Side-chain preferences of an antibody Fv against bovine FKBP2

A tryptophan lies deep in this site, surrounded by other aromatic residues and bordered by loops. The target is the FKBP-type domain of the bovine peptidyl-prolyl cis-trans isomerase FKBP2. Nothing here comes from experiment: structures and binding effects alike are computed.

Target sequence: GDVLHMHYTGKLEDGTEFDSSLPQNQPFVFSLGTGQVIKGWDQGLLGMCEGEKRKLVIPSELGYGERGAPPKIPGGATLVFEVELLKIE

Starting Fv: VH: QVQLVQSGAEVKKPGSSVKVSCKASGGAFTNYLISWVRQAPGQGLEYLGEVDPGNGKINYNKKFKGRVTITADKSTSTAYMELSSLRSEDTAVYYCAREPKGYVLVDGEQMYWGQGTMVTVSS VL: DVVMTQSPLSLPVTLGQPASISCRSSQSVVNSDGDNDLNWFQQRPGQSPRRLIYKAPNRVSGVPDRFSGSGSGTDFTLKISRVEAEDVGVYYCMQDLQFPYTFGQGTKLEIK

Co-folded model of the target and the binder:
């Protein structure tokens, strides 16, 4: 339920980047545990402290499943996120 | 549960202005781009502009030559579109629409539309 | 501005038969990643528009698989493999490569 302000970079297993908040220097803001984001984020970010950096390796079941999120995320993809928690509200 | 609720229908005289509101719920307001699109009766769709509430960047369709002002209020999760110097050809349904940014939100390919606001310009 | 030209503008179709709508852009809508910045929308009578296809040919989640997009560059097609009564409405292509984003004129699909 907490509102988190995050920077992140998302890559496929092969290192291909599909998304990042860093180029715009715009933190991504969301409510944790509410289903706004993929399940791997709602689960993997529990217990993070402000200033913490974390690497999330998200199996497809907790990401975009067999459907994926084309064109950048194929079905069945494991997602690797490097995240930094900037602020908890 | 992403929802956009627009202000009610308006009847305006030529030369006046109209301001349409669009209240967003579901998801953090800054995670979405907000666009304004209109549809004249029996006609197609036309973009007016868009705003990124996170950084305040706004793009306007130059066809409207500064008659359109788009704003966003993060504290109320509400976007506004104001059209000035109204003409009869501005009679249209005005829509706000919202789409997620990036590949973290579960609904990244979706586009959510408000119910539309009928603006009628007549003397 | 990128001009989007649809054909046909009126499309009467027998229920259960296929339908095909063409969209041509005045310039390429391929972005720097090689993806088509081309969308298809459906507007049923009295309703707000609904996105069917994004970055053609990708189908939006929840859209029936009888809808498919194809094409690249400047020439795109929306196909409905078997038209159902609920498919009545106006269909628009839209490019979102270059602002202002622009729609085609619309194709009105009717059951004959």
């Amino acid at each position: 339920g907490d509102v988190l302000h995050m920077h992140y970079t998302g890559k496929l297993e092969d290192g291909t980047e599909f998304d990042s908040s860093l180029p715009q220097n715009q933190p991504f803001v969301f409510s944790l545990g509410t289903g706004q984001v993929i399940k791997g984020w709602d689960q993997g970010l529990l217990g993070m402290c402000e200033g913490e950096k974390r690497k999330l390796v998200i199996p497809s079941e907790l990401g975009y499943g067999e459907r994926g999120a084309p064109p950048k995320i194929p079905g069945g993809a494991t997602l690797v996120f490097e995240v930094e928690l900037l602020k908890i509200e | 549960q992403v929802q956009l609720v627009q202000s009610g229908a308006e009847v305006k005289k030529p030369g006046s202005s109209v301001k349409v509101s669009c209240k967003a719920s579901g998801g953090a307001f800054t995670n979405y781009l907000i666009s304004w699109v209109r549809q004249a009766p029996g006609q197609g769709l036309e973009y007016l502009g868009e705003v990124d509430p996170g950084n305040g960047k706004i793009n306007y369709n130059k066809k409207f030559k500064g008659r359109v002002t788009i704003t966003a209020d993060k504290s109320t999760s509400t976007a506004y579109m104001e059209l000035s110097s109204l003409r009869s050809e501005d009679t249209a349904v005005y829509y706000c629409a919202r789409e997620p940014k990036g590949y973290v939100l579960v609904d990244g390919e979706q586009m959510y539309w408000g119910q539309g606001t009928m603006v009628t310009v007549s003397s | 501005d990128v001009v989007m030209t649809q054909s046909p503008l009126s499309l009467p179709v027998t229920l259960g038969q296929p339908a095909s709508i063409s969209c041509r852009s005045s310039q390429s809508v391929v972005n720097s990643d090689g993806d088509n910045d081309l969308n298809w929308f459906q507007q049923r009578p009295g309703q707000s528009p609904r996105r069917l296809i994004y970055k053609a040919p990708n189908r939006v989640s929840g859209v029936p698989d009888r809808f498919s997009g194809s094409g690249s560059g400047t020439d795109f097609t929306l196909k409905i493999s078997r038209v159902e009564a609920e498919d009545v409405g106006v269909y628009y292509c839209m490019q979102d490569l270059q602002f202002p984003y622009t729609f085609g004129q619309g194709t009105k699909l009717e059951i004959k």

Numbering runs sequentially along each chain and follows no antibody scheme. The starting design, the first lead, places heavy-chain CDR-H3 in the pocket around target W41, while light-chain residues meet the target's P70–K72 loop.

The first step, heavy-chain L105S, is predicted to impair binding slightly. This CDR-H3 position keeps its backbone hydrogen bond to target Y64, but the small, polar serine no longer covers target F28, which probably accounts for the cost. The starting design remains the current lead.

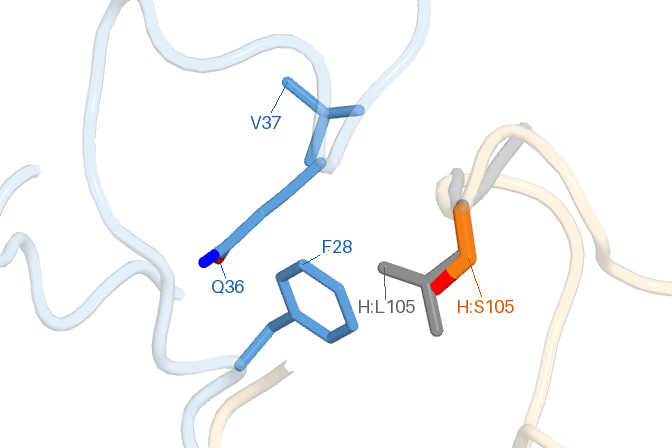
Heavy-chain L105S is shown with the old side chain in gray, the new one in orange, and target F28, Q36 and V37 in blue. Dashes in these pictures mark polar contacts in a single prediction; some don't hold up in repeat predictions, and the text doesn't count them.

With heavy-chain V106P + light-chain N58F, predicted affinity rises. Proline stays against target Q36 and V37, though it gives up the backbone hydrogen bond with Q36 and contact with I38. In CDR-L2, phenylalanine reaches target P71 as well as P70, and aromatic rings generally sit well against prolines. Either substitution could supply the gain, and both enter the current lead.

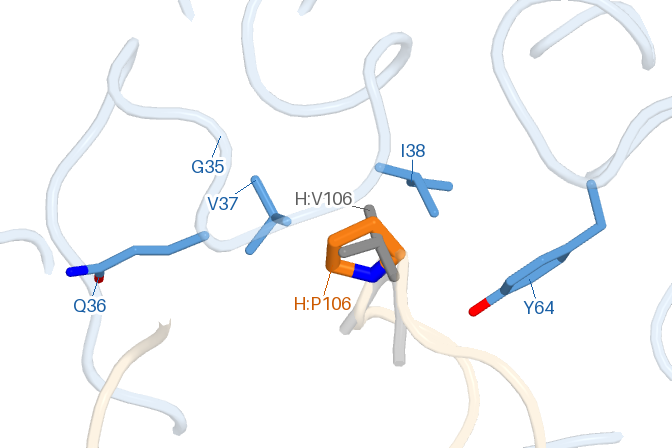
Heavy-chain V106P appears beside target Q36, V37 and I38.

Heavy-chain Y103V + V104M underperforms in silico. At the tip of CDR-H3, the tyrosine spans target F18, D19, A69, K72 and I73, whereas its replacement touches only D19. Methionine still reaches target W41 and adds D19, but loses F28, V37 and the backbone hydrogen bond with I38. Both positions appear to fit the pocket less well.

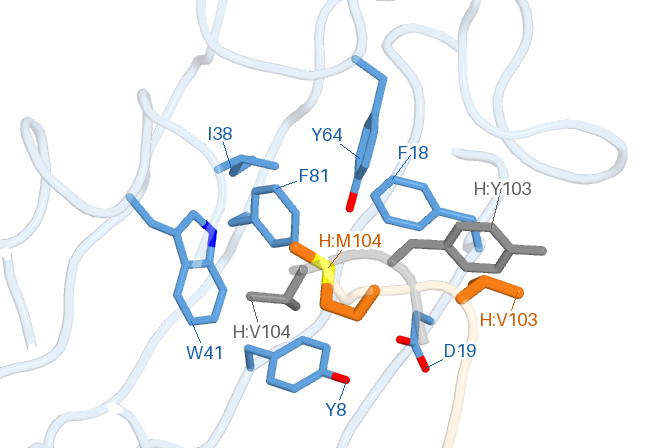
Heavy-chain Y103V + V104M is drawn among target F18, D19, I38, W41 and Y64.

Predicted affinity falls sharply with heavy-chain P106Q + light-chain F58L. Glutamine restores the backbone bond to target Q36 but no longer rests against that residue, and leucine misses target P71. The salt bridge from light-chain D33 to target K72 also disappears, suggesting a looser hold on that whole loop.

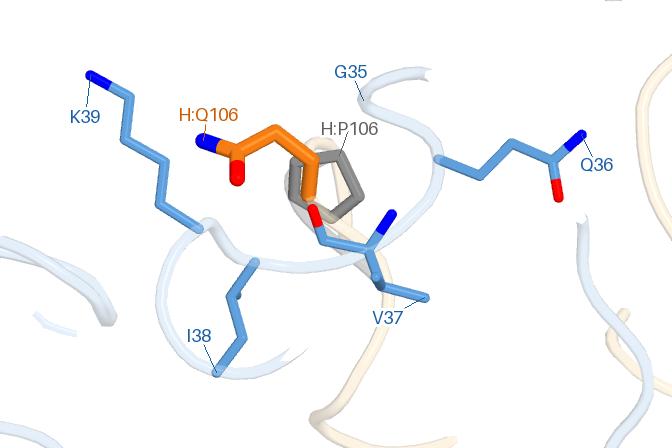
Target Q36, V37 and I38 are shown around heavy-chain P106Q.

Heavy-chain A28T + G54A leaves predicted binding about the same. Threonine turns a glancing CDR-H1 contact into a hydrogen bond with target Q36, while alanine in CDR-H2 exchanges a backbone bond to target Q26 for simple contact. Heavy-chain V104 loses target V37. These changes may cancel, and the current lead stands.

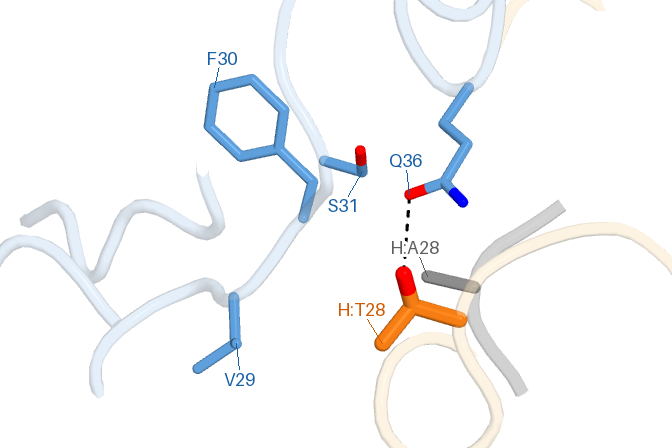
Heavy-chain A28T appears with target V29, F30, S31 and Q36.

For heavy-chain L105I, the predicted effect is negative. Isoleucine preserves leucine's contacts with target F28 and Y64, but heavy-chain V104 loses target F81, and light-chain bonds to target P70 and K72 break. Branching close to the backbone may shift how the loop sits.

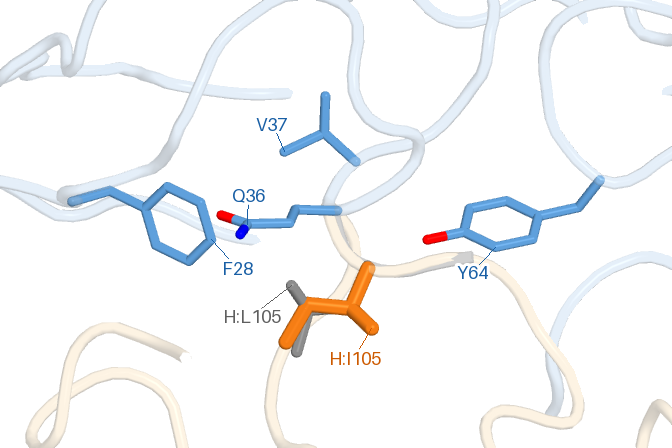
Heavy-chain L105I is drawn near target F28, Q36, V37 and Y64.

Heavy-chain Y103V + light-chain F58Y probably underperforms in silico. Valine holds target F18, D19 and I73 but falls short of A69 and K72. The light-chain tyrosine covers the same prolines as phenylalanine, so the shortened heavy-chain residue is the likelier source of any loss.

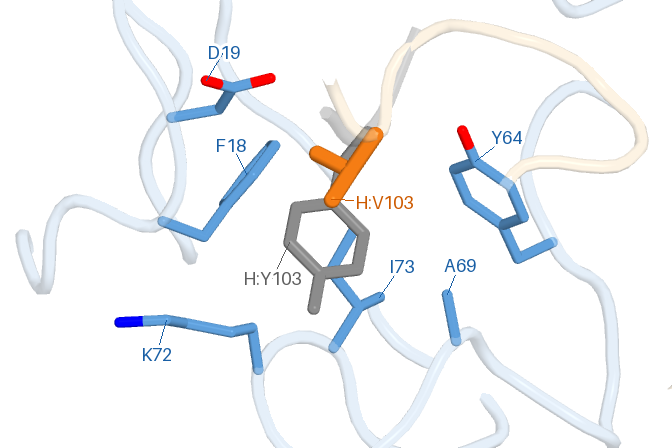
Target F18, D19, A69, K72 and I73 surround heavy-chain Y103V.

Heavy-chain N31E + light-chain Y54V is predicted to improve binding. In CDR-H1, glutamate does what asparagine does, lying against target F28 and bonding to the backbone of V29. The framework valine surrenders tyrosine's hydrogen bond to target P70 and only grazes that residue. Contacts form elsewhere with target Q26 and Q36, but the substituted positions do not themselves explain the gain. Both substitutions join the current lead.

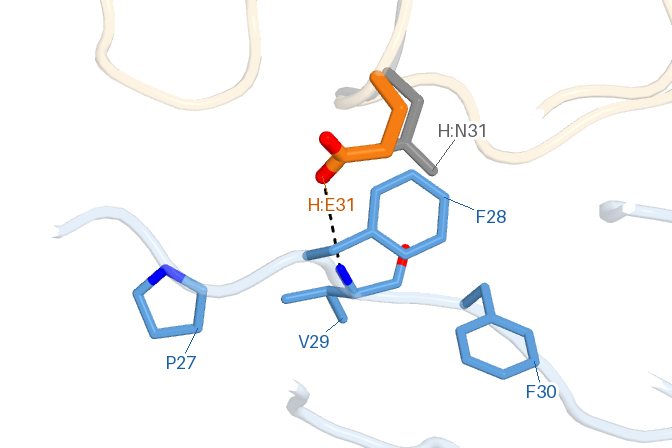
Heavy-chain N31E is shown alongside target P27, F28, V29 and F30.

Predicted affinity falls with heavy-chain E31N + L105I. Both positions retain their contacts, including those with target F28, while heavy-chain A28 and N55 lose packing at the rim of the site. The result agrees with the cost of isoleucine alone, so it says little about heavy-chain position 31.

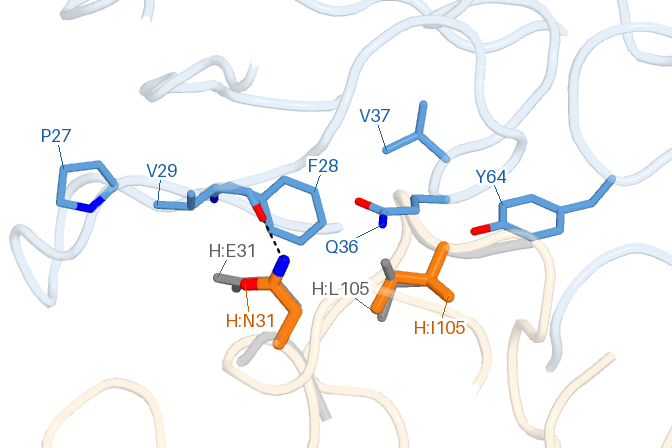
Heavy-chain E31N + L105I appears with target F28, V29 and Y64.

Heavy-chain G27T + L105W has a strongly negative predicted effect. Threonine in CDR-H1, like glycine, only brushes target Q36. Tryptophan keeps target F28 and extends to Q36, while heavy-chain A28 loses that residue and heavy-chain N55 loses target Q26. The bulky ring may disturb the rim, although removing a flexible glycine could also matter.

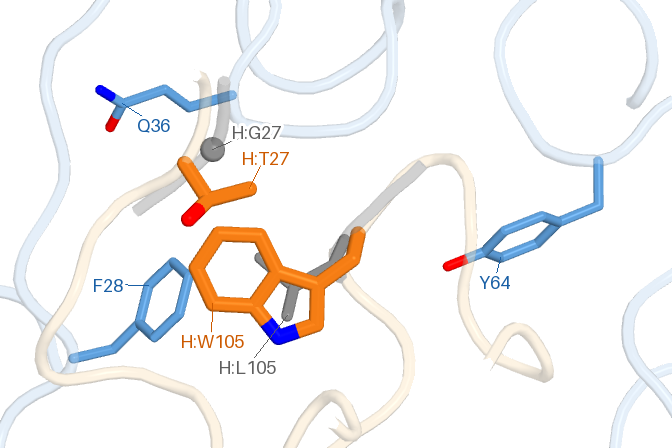
Heavy-chain G27T + L105W is drawn with target F28, Q36 and Y64.

Heavy-chain G108P outperforms the current lead in silico. Glycine merely skirts target Y64, R67 and A69, whereas proline settles against Y64. Proline suits an aromatic neighbor and may also stiffen CDR-H3 in its bound shape. Since it is the only change in this step, the substitution earns the credit, and it is carried forward.

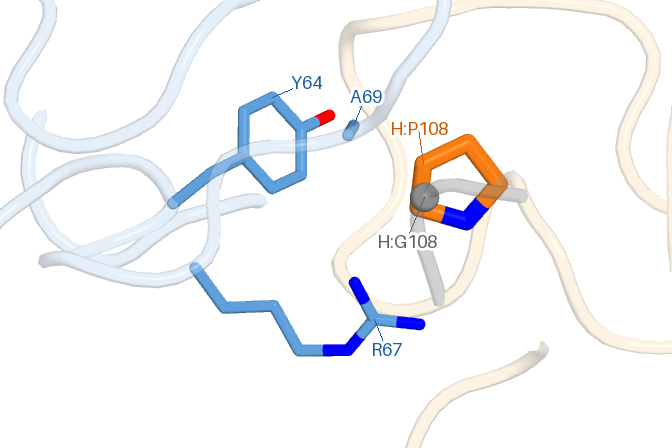
Target Y64, R67 and A69 are shown beside heavy-chain G108P.

Heavy-chain Y103V + light-chain S61E is predicted to impair binding greatly. Valine again misses target A69 and K72, and neighboring heavy-chain V104 loses target F81 and its bond to Y64. In CDR-L2, glutamate touches target R67 as serine does, without forming a salt bridge. Poorer seating in the pocket is a plausible cause, though glutamate may add to the cost.

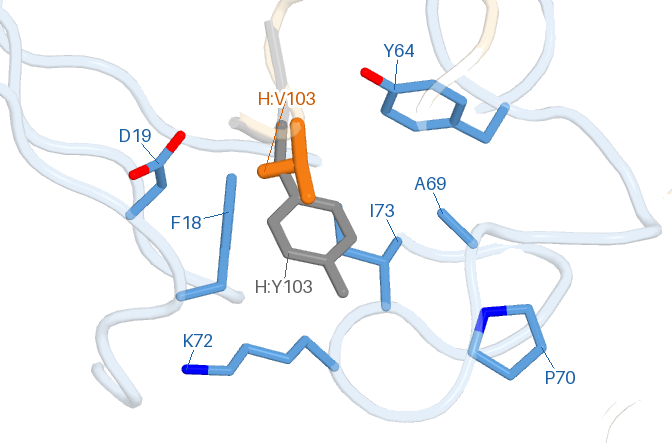
Heavy-chain Y103V appears among target F18, D19, Y64, A69, K72 and I73.

With heavy-chain G102H + P106F, predicted affinity falls. Where glycine makes almost no contact, histidine hydrogen-bonds to target Y8 and D19 and meets F28. Phenylalanine regains the backbone bond to target Q36. However, heavy-chain V104 loses target V37 and its bond to Y64, suggesting that added bulk in CDR-H3 displaces the residue in the pocket.

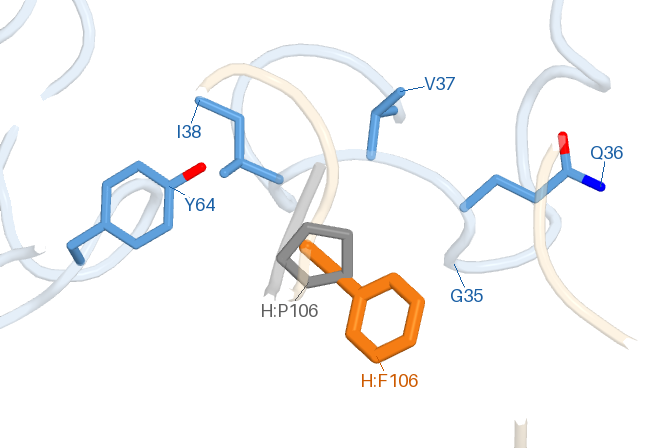
Heavy-chain P106F is drawn near target Q36, V37, I38 and Y64.

Heavy-chain E31N + light-chain F58Y makes little difference to predicted affinity. Asparagine maintains the contacts with target F28 and V29, and tyrosine still offers a ring to target P70 and P71. Some CDR-H1 contacts with target F30 and Q36 lapse without evident cost. The current lead is unchanged.

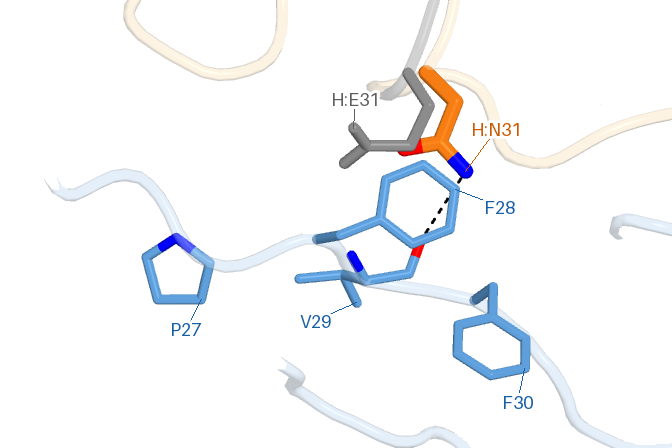
Target P27, F28, V29 and F30 appear next to heavy-chain E31N.

Heavy-chain P106W underperforms in silico. Tryptophan makes the backbone hydrogen bond with target Q36 but loses proline's close fit against Q36 and V37. That bond is present with valine, glutamine and phenylalanine too, so a compact, constrained residue seems more valuable here than the bond itself.

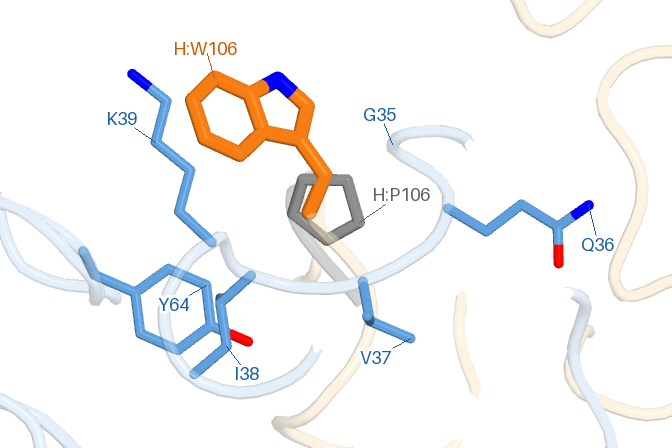
Heavy-chain P106W is shown with target Q36, V37, I38 and K39.

For heavy-chain A28Y + light-chain F58M, the predicted effect is large and negative. Tyrosine extends alanine's footprint to target V29 and S31 and adds hydrogen bonds, but heavy-chain E31 loses its bond to target V29 and heavy-chain V104 loses target F81. Methionine still meets target P70 and P71, though without an aromatic face. Crowding at the rim, the missing ring or both could be responsible.

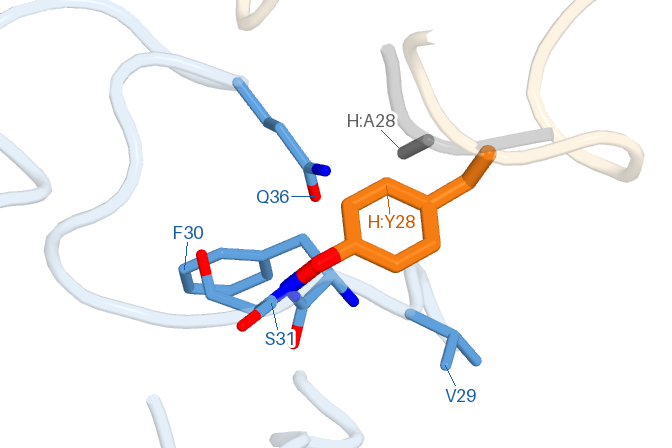
Heavy-chain A28Y is drawn alongside target V29, F30, S31 and Q36.

Predicted binding holds roughly level with heavy-chain E31N + K101L. Asparagine again retains target F28 and V29, and neither lysine nor leucine at this CDR-H3 position engages the target consistently. The current lead stays. Another neutral result with asparagine hints that the earlier gain owes something to light-chain Y54V, although no variant isolates it.

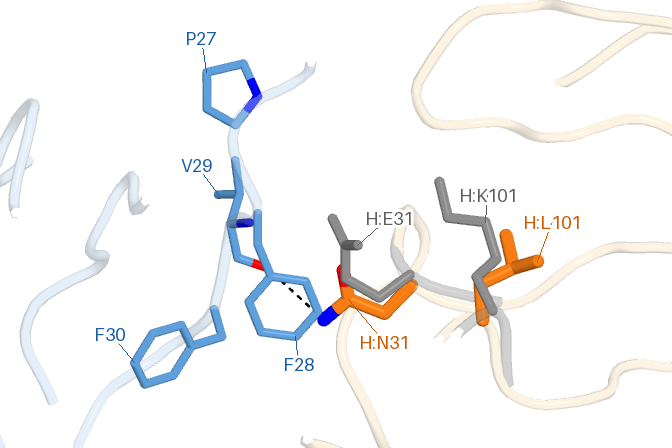
Heavy-chain E31N + K101L appears with target P27, F28, V29 and F30.

Heavy-chain A28T + E31N is predicted to impair binding. Threonine trades alanine's packing against target F30 and Q36 for contact with V29 and hydrogen bonds to V29 and Q36, while asparagine keeps glutamate's contacts. Heavy-chain V104 loses target F81, and heavy-chain P106 loses target Q36. The new bonds at the rim may come at the expense of the central fit.

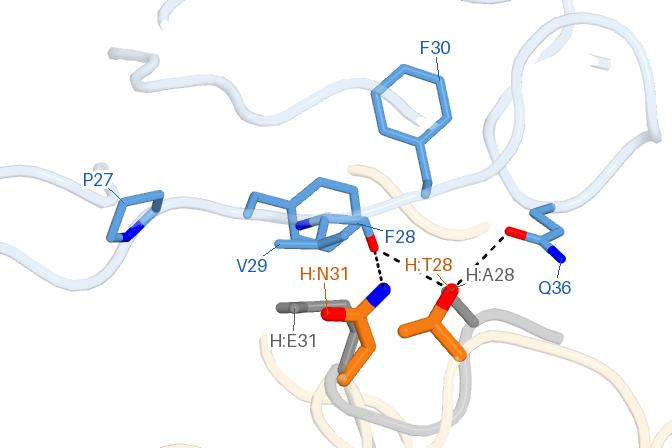
Heavy-chain A28T + E31N is shown near target F28, V29, F30 and Q36.

The best design overall carries heavy-chain N31E + V106P + G108P and light-chain Y54V + N58F. It far outperforms the start in silico, and its interface is predicted with confidence.

Final Fv: VH: QVQLVQSGAEVKKPGSSVKVSCKASGGAFTEYLISWVRQAPGQGLEYLGEVDPGNGKINYNKKFKGRVTITADKSTSTAYMELSSLRSEDTAVYYCAREPKGYVLPDPEQMYWGQGTMVTVSS VL: DVVMTQSPLSLPVTLGQPASISCRSSQSVVNSDGDNDLNWFQQRPGQSPRRLIVKAPFRVSGVPDRFSGSGSGTDFTLKISRVEAEDVGVYYCMQDLQFPYTFGQGTKLEIK

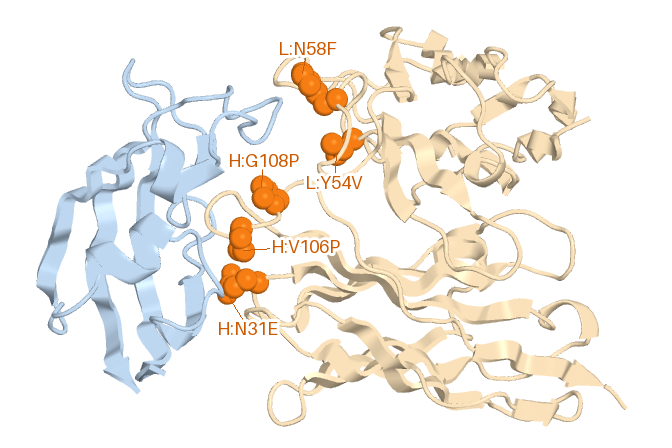
The whole final complex shows the target in pale blue and the Fv in pale orange, with side chains that differ from the start as orange spheres.

The predictions favor an interface carried by a closely fitted CDR-H3. Heavy-chain Y103 supplies a long aromatic side chain that reaches from target F18 to K72. Heavy-chain V104 fills the hydrophobic pocket at target W41 and F81 while its backbone bonds to I38. Leucine is the preferred residue tried at heavy-chain 105, against target F28, and prolines suit heavy-chain 106 and 108, against target Q36–V37 and Y64 respectively.

Around that core, the favored designs put an aromatic ring at light-chain 58 over target P70 and P71. They retain salt bridges from light-chain D33 to target K72 and from heavy-chain E109 to target R67, though neither acid is varied. Small residues fit heavy-chain 28, and glutamate or asparagine appears acceptable at heavy-chain 31. The predictions argue against shortening heavy-chain Y103, placing isoleucine at heavy-chain 105, or adding bulk in and around the CDR-H3 tip. Extra hydrogen bonds bring no predicted benefit in the variants where heavy-chain V104 loses part of its fit in the pocket.